The target is a putative pre-16S rRNA nuclease from a Planctomycetota bacterium. Its site is a mostly helical surface with an adjoining loop, and the binder is a nanobody.

Target sequence: MKGRVLAVDYGGRRTGLAVSDPLRIVASPLPPIDSRSLEETVAAVAAVVREREVRVVVVGMPYLPSGLEGEQCARVRLFLSSLREALPEGVAVESLDERFTTREAERLLRPTGRRRRELKEHIDSTAAVVLLRDYLGSGGVD

Starting nanobody: QVQLQESGGGLVQAGGSLRLSCAASGNSISNYDMGWYRQAPGKEREFVAAISSGGTTVYADSVKGRFTISRDNAKNTVYLQMNSLKPEDTAVYYCASLDGKYWGQGTQVTVSS

Folding the sequences together gives this model.
């Protein structure tokens, strides 16, 4: 009925990824994608969507503090356009404004001990985990 | 190192057309995602259109259907075809790489009513 959500933090040198369980309760980091082209990154994300049977992909939109769009938003728009073409119609693609991350989600990502080592291995996916938790906390249902 | 130079701006009446060119020199832009931005006097710079290295295009809502971005990698050039121009399109138009590293000097477009 629900299905997995994949969060994508696109725009940097590496693309961060996080995935939920099918009931959308837990957000877990995935290895980031280290790709130099839009097309390679879209293909890699589409492979994750297929392999994990993802139903919703959420992508962060990095608006400027003013609410205007800079160069990073343009890169995300290109990514969203290409991703929608690469995914079957049964997979929803949504964007989420990154200016409104919650303090509680950020506090939950202050790891100690073993969790610190696990997050360090996927450090470039930490923003994707925050994005996913924010999406899940807002009641994002398809 | 890449240097970007815009051309093709000018004065045109409302309803008219202009084609802007962004010629790159110093190195190939074939692997860059490229975009057009514009800035009217007293306003913040705003997004107009972008094209990926693979040819995917996106547009601001205000220009969708009237403007077309394209690229010719053999000429190391990006274009913006502007049709059905309105006075609201009056601005300095800038070409840029979307990684934020390279910006052109801008070309003035003035649309008279």

Numbering is sequential along each chain and follows no antibody scheme. All structures and binding changes here are computed predictions rather than experimental observations.

At the start, the binder's Asp33, Ala50, Ser52 and Val58 surround target Leu78, while Leu98 in CDR3 lies against target Ala74 and Arg75. Framework residues also take part, with Tyr37 and Trp103 meeting target Glu71.

The first candidate is S97G, at a CDR3 serine that only grazes target Glu71. Predicted binding is essentially unchanged, and the starting design remains the incumbent. Gly97 makes no lasting contact, suggesting that the serine side chain adds little.

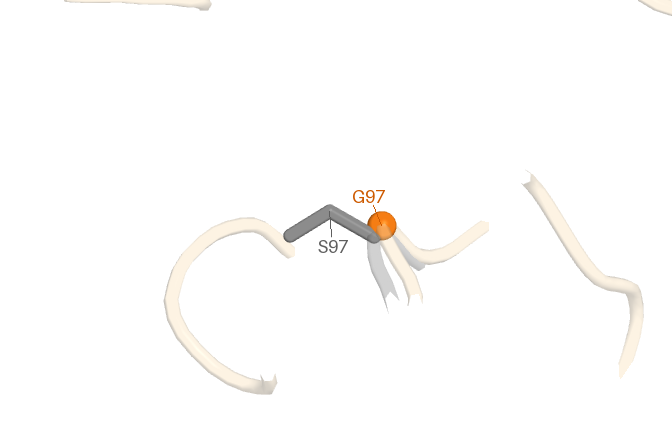
S97G is shown with the old side chain in gray and the new residue in orange; target residues, blue in close-ups, are too distant to appear here. Dashes in these pictures mark polar contacts in a single prediction; the description keeps to bonds found in a majority of the models.

A50I enlarges a CDR2 alanine that rests on target Leu78. The candidate scores about level with the incumbent and is not kept. The pose shifts, leaving Ile50 in faint contact with target Glu71, Arg75 and Leu78. Binder Asp33 and Ser52 lose their packing against Leu78, and Asp33 gains a hydrogen bond to the backbone of target Leu38 while approaching the like-charged Glu39. Gains and losses may cancel.

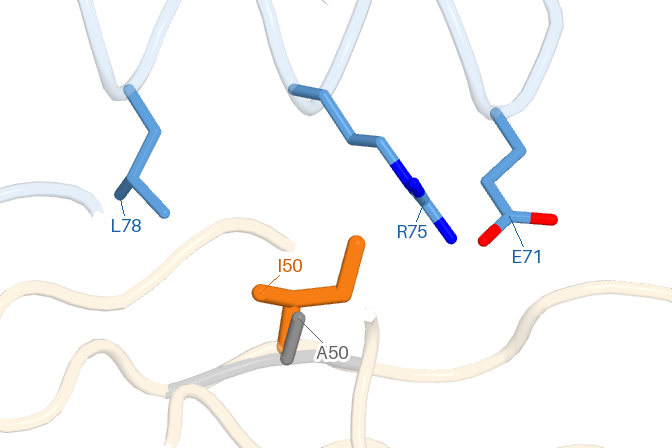
A50I is shown with target Glu71, Arg75 and Leu78, the old binder overlaid on the new pose.

G100K replaces a CDR3 glycine that brushes target Glu71. Predicted binding is improved, and this candidate becomes the incumbent. Lys100 lies along Glu71 and forms a salt bridge with it, and binder Arg45 gains a second bridge to the same glutamate. Binder Glu44 moves from target Leu68 to Leu64, while binder Glu46 takes up Leu68. The charge pairing plausibly outweighs the loss of Ala50's packing on target Leu78 and of Gly54's backbone hydrogen bond to target Glu39.

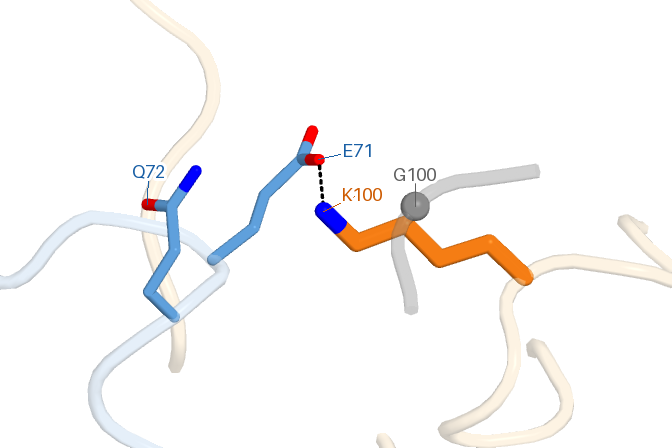
G100K is shown beside target Glu71 and Gln72.

L98V shortens a CDR3 leucine that now sits against target Ala74. The edit is predicted to stabilize the complex and is carried forward. Val98 contacts target Ala74, Arg75 and Leu78, so the compact, branched side chain seems to fit the helix more closely.

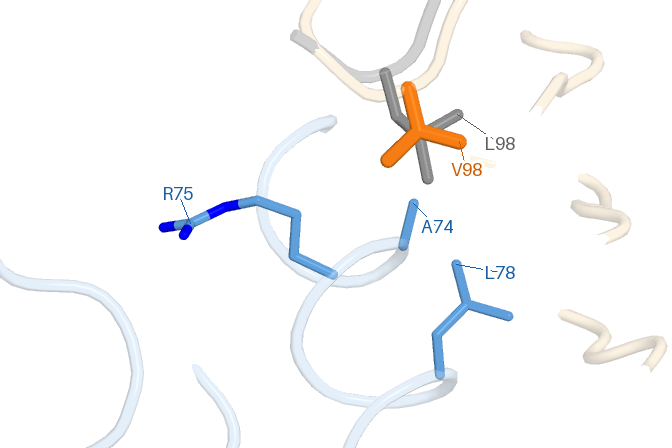
L98V is shown with target Ala74, Arg75 and Leu78.

S52Y puts an aromatic ring in place of a CDR2 serine at the edge of target Leu78. It scores far below the incumbent and is dropped. No reliable pose emerges, so there are no new contacts to interpret. The ring may be too large for the space beside the helix.

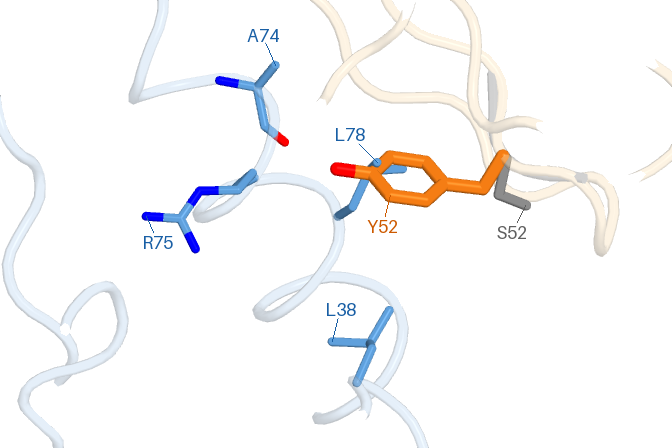
S52Y is overlaid on the earlier pose, with target Leu38, Ala74, Arg75 and Leu78.

The next candidate combines D33W and T56L. Binder Asp33 leans on target Leu78, and Thr56 lightly touches target Leu78, Ser81 and Glu85. Predicted binding is sharply reduced, and neither edit is kept. The binder cannot be placed with confidence. Both edits exchange a small polar residue for a larger hydrophobic one and could crowd the helix, but their effects cannot be separated.

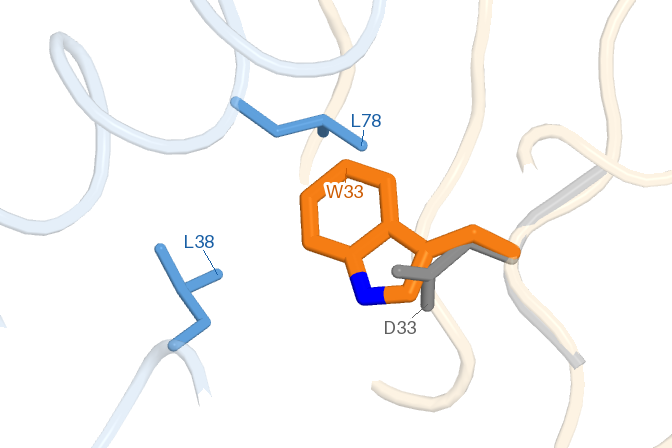
D33W is overlaid on the earlier pose, with target Leu38 and Leu78.

V58Q and Y59D alter neighbours in CDR2. Val58 packs against target Arg77 and Leu78, while Tyr59 makes a backbone hydrogen bond to Arg77. The pair underperforms badly in silico, so the incumbent stands. Its bound arrangement is uncertain. A longer, polar glutamine may suit the nonpolar contact poorly, or losing the tyrosine ring may unsettle the binder locally.

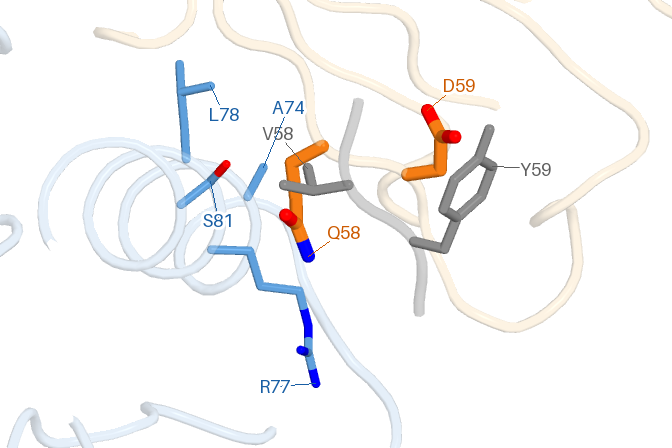
V58Q and Y59D are shown with target Ala74, Arg77, Leu78 and Ser81.

S52G and V58A trim two CDR2 residues, the serine that skims target Leu78 and the valine against target Arg77 and Leu78. This candidate scores above the incumbent and replaces it. Gly52 and Ala58 keep much the same contacts, but binder Thr56 now packs against target Ser81, and Thr57 gains a backbone hydrogen bond to that serine. Binder Val98 lets go of target Leu78, and Lys100 loses its salt bridge while still touching target Glu71. Smaller side chains may let CDR2 settle nearer the helix, though neither edit can be credited alone.

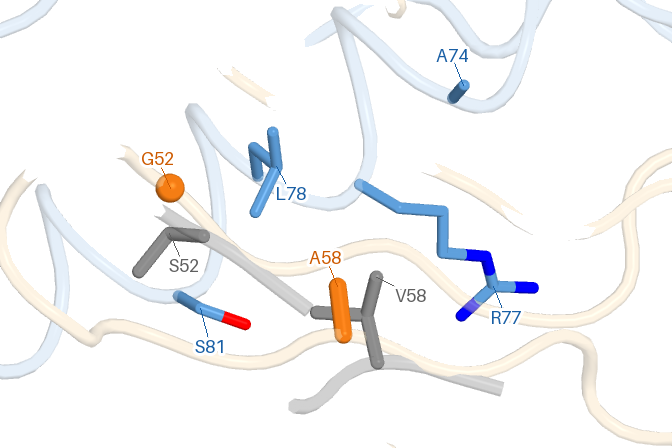
S52G and V58A are shown with target Ala74, Arg77, Leu78 and Ser81.

A58L lengthens the new alanine, which contacts target Arg77 and Leu78. It is predicted to destabilize the complex strongly and is discarded. No dependable pose is found. Since alanine and valine are both accommodated, while leucine and the glutamine-containing pair fare poorly, a size limit is a likely explanation.

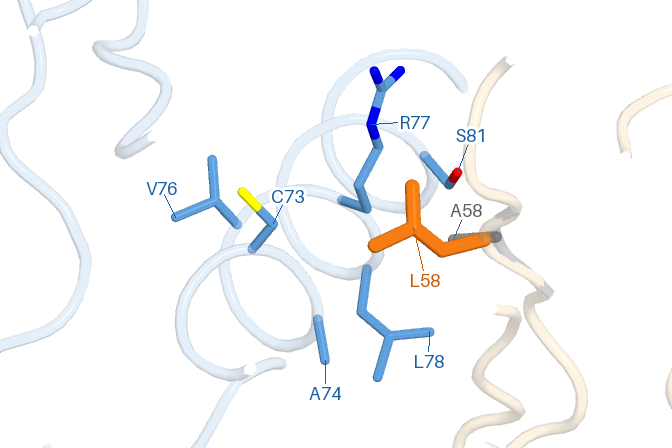
A58L is overlaid on the earlier pose, among target residues including Ala74, Arg77, Leu78 and Ser81.

G54R adds a positive charge at a CDR2 glycine in marginal contact with target Glu39. Predicted binding is about the same, and the incumbent is retained. Arg54 packs against Glu39 and forms a salt bridge, so the contacts alone do not explain the result. The cost of desolvating and ordering a flexible side chain may offset the attraction.

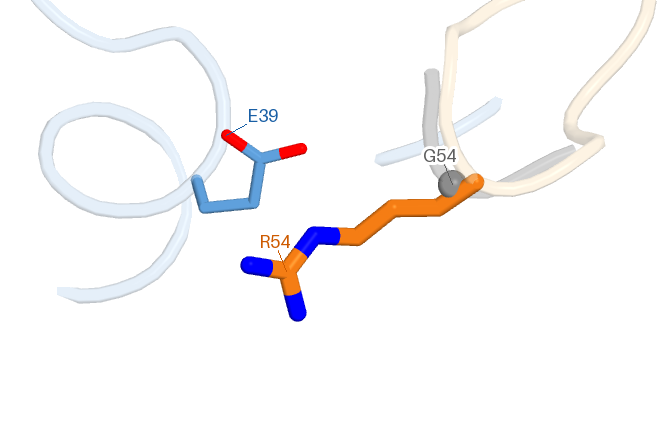
G54R is shown with target Glu39.

I51F changes a CDR2 isoleucine that just reaches target Leu78. The candidate performs on a par with the incumbent in silico and is set aside. Phe51 touches Leu78 just as lightly, and binder Phe47 loses its packing against target Glu69. The larger ring apparently adds little to the interface.

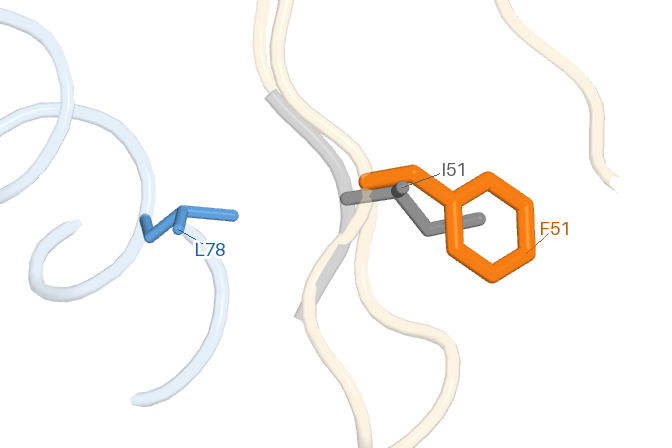
I51F is shown with target Leu78.

S53Q extends a CDR2 serine that has no persistent contact with the target. The predicted stability of the complex hardly moves, and serine stays. Gln53 finds no steady partner either, probably because it remains in solvent.

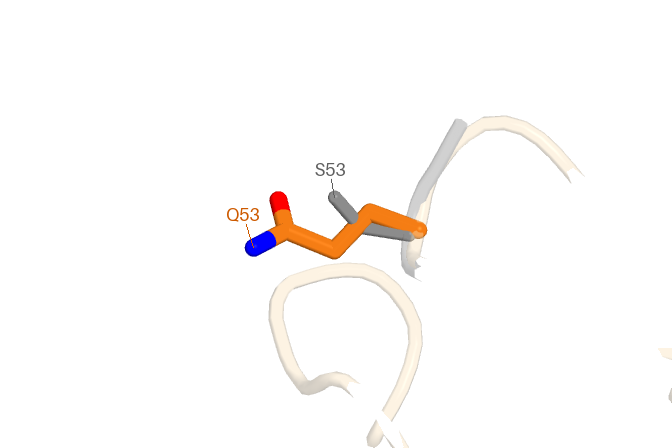
S53Q is shown with no target residue near enough to draw.

N31Y replaces a CDR1 asparagine that also lacks a steady target contact. It scores roughly even with the incumbent and is not adopted. Tyr31 is likewise unengaged, which suggests that the position lies outside the interface.

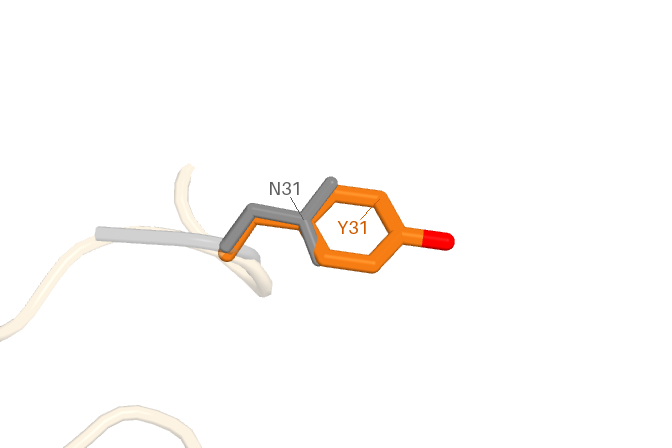
N31Y is shown with no target residue in drawing range.

G52W and T56A come together in CDR2. Gly52 grazes target Leu78, while Thr56 rests on target Ser81 and hydrogen-bonds to Glu85. Predicted binding is greatly reduced, and the pair is rejected. Trp52 reaches target Leu38 and Glu39, but Ala56 only brushes target Leu78, Ser81 and Ser82. Bulk at position 52 would fit the S52Y result, although the missing threonine hydroxyl could also contribute.

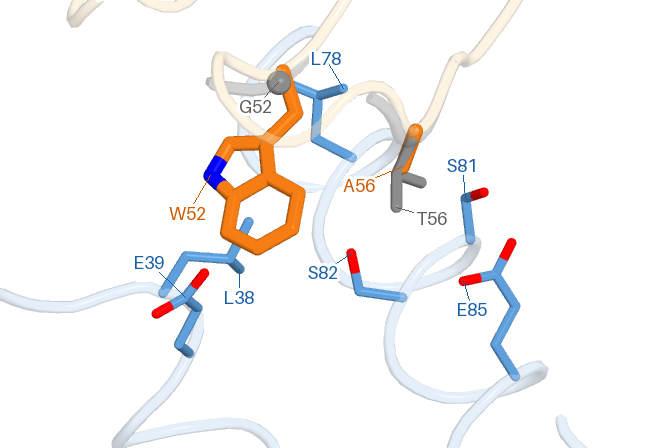
G52W and T56A are shown with target Leu38, Glu39, Leu78, Ser81, Ser82 and Glu85.

V98P substitutes proline for the CDR3 valine lying against target Ala74 and Arg75. The candidate scores below the incumbent, so valine stays. Pro98 contacts target Glu71 instead. Binder Tyr37 and Phe47 lose their packing against target Ala74 and Cys73, respectively, and binder Arg45 loses its salt bridge to Glu71. Proline's constrained backbone may reshape CDR3 and disturb how the framework sits.

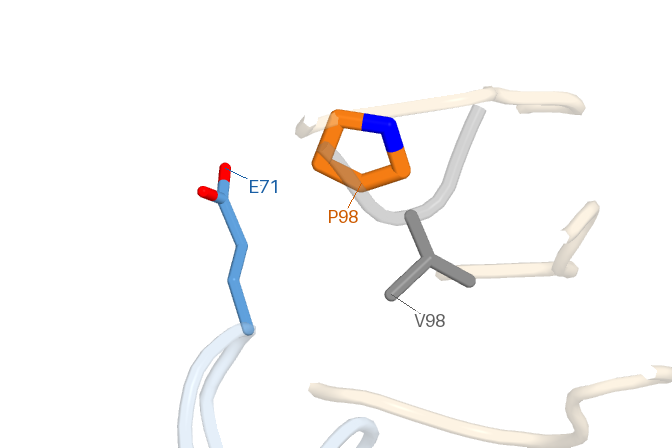
V98P is shown with target Glu71, the old binder overlaid on the new pose.

The best design overall carries S52G, V58A, L98V and G100K. It scores far above the starting nanobody, and its interface is predicted with confidence.

Final nanobody: QVQLQESGGGLVQAGGSLRLSCAASGNSISNYDMGWYRQAPGKEREFVAAIGSGGTTAYADSVKGRFTISRDNAKNTVYLQMNSLKPEDTAVYYCASVDKKYWGQGTQVTVSS

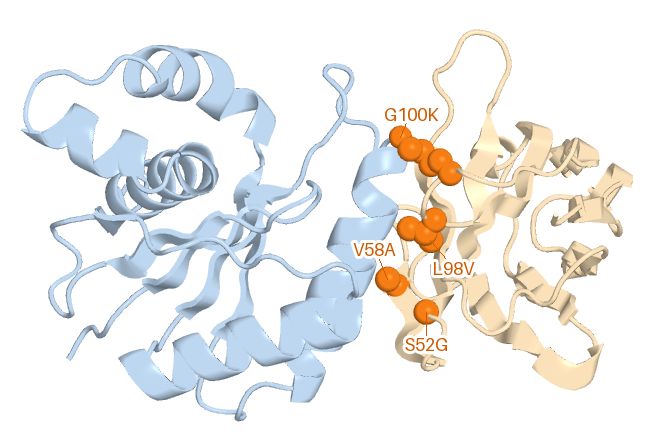
The final complex is shown with the target in pale blue, the binder in pale orange and the side chains changed from the start as orange spheres.

Against this target, the predictions favor a close, low-profile fit along the helix bearing Ala74, Arg77 and Leu78. Binder Asp33, Ala50 and Ala58 cover Leu78, and valine at binder position 98 suits Ala74 and Arg75 better than leucine or proline does. Binder positions 52 and 58 do best as a small pair, glycine and alanine. In that setting, binder Thr56 and the backbone of Thr57 supply hydrogen bonds to target Glu85 and Ser81, respectively.

The predictions also favor positive charge near target Glu71, where binder Lys100 packs and Arg45 forms a salt bridge. The framework carries much of the remaining interface, through the aromatic Tyr37, Phe47 and Trp103, through Glu44 and Glu46 on the target loop, and through Asp61 paired with target Arg77. The edits tried at binder positions 31, 50, 51, 53, 54 and 97 bring no predicted gain, even when one adds a salt bridge. The changes to avoid are aromatic bulk at 52, side chains longer than valine at 58 and proline at 98. Larger hydrophobic residues at 33 and 56, alanine at 56 and aspartate at 59 are also suspect, though the evidence against them comes only from paired edits.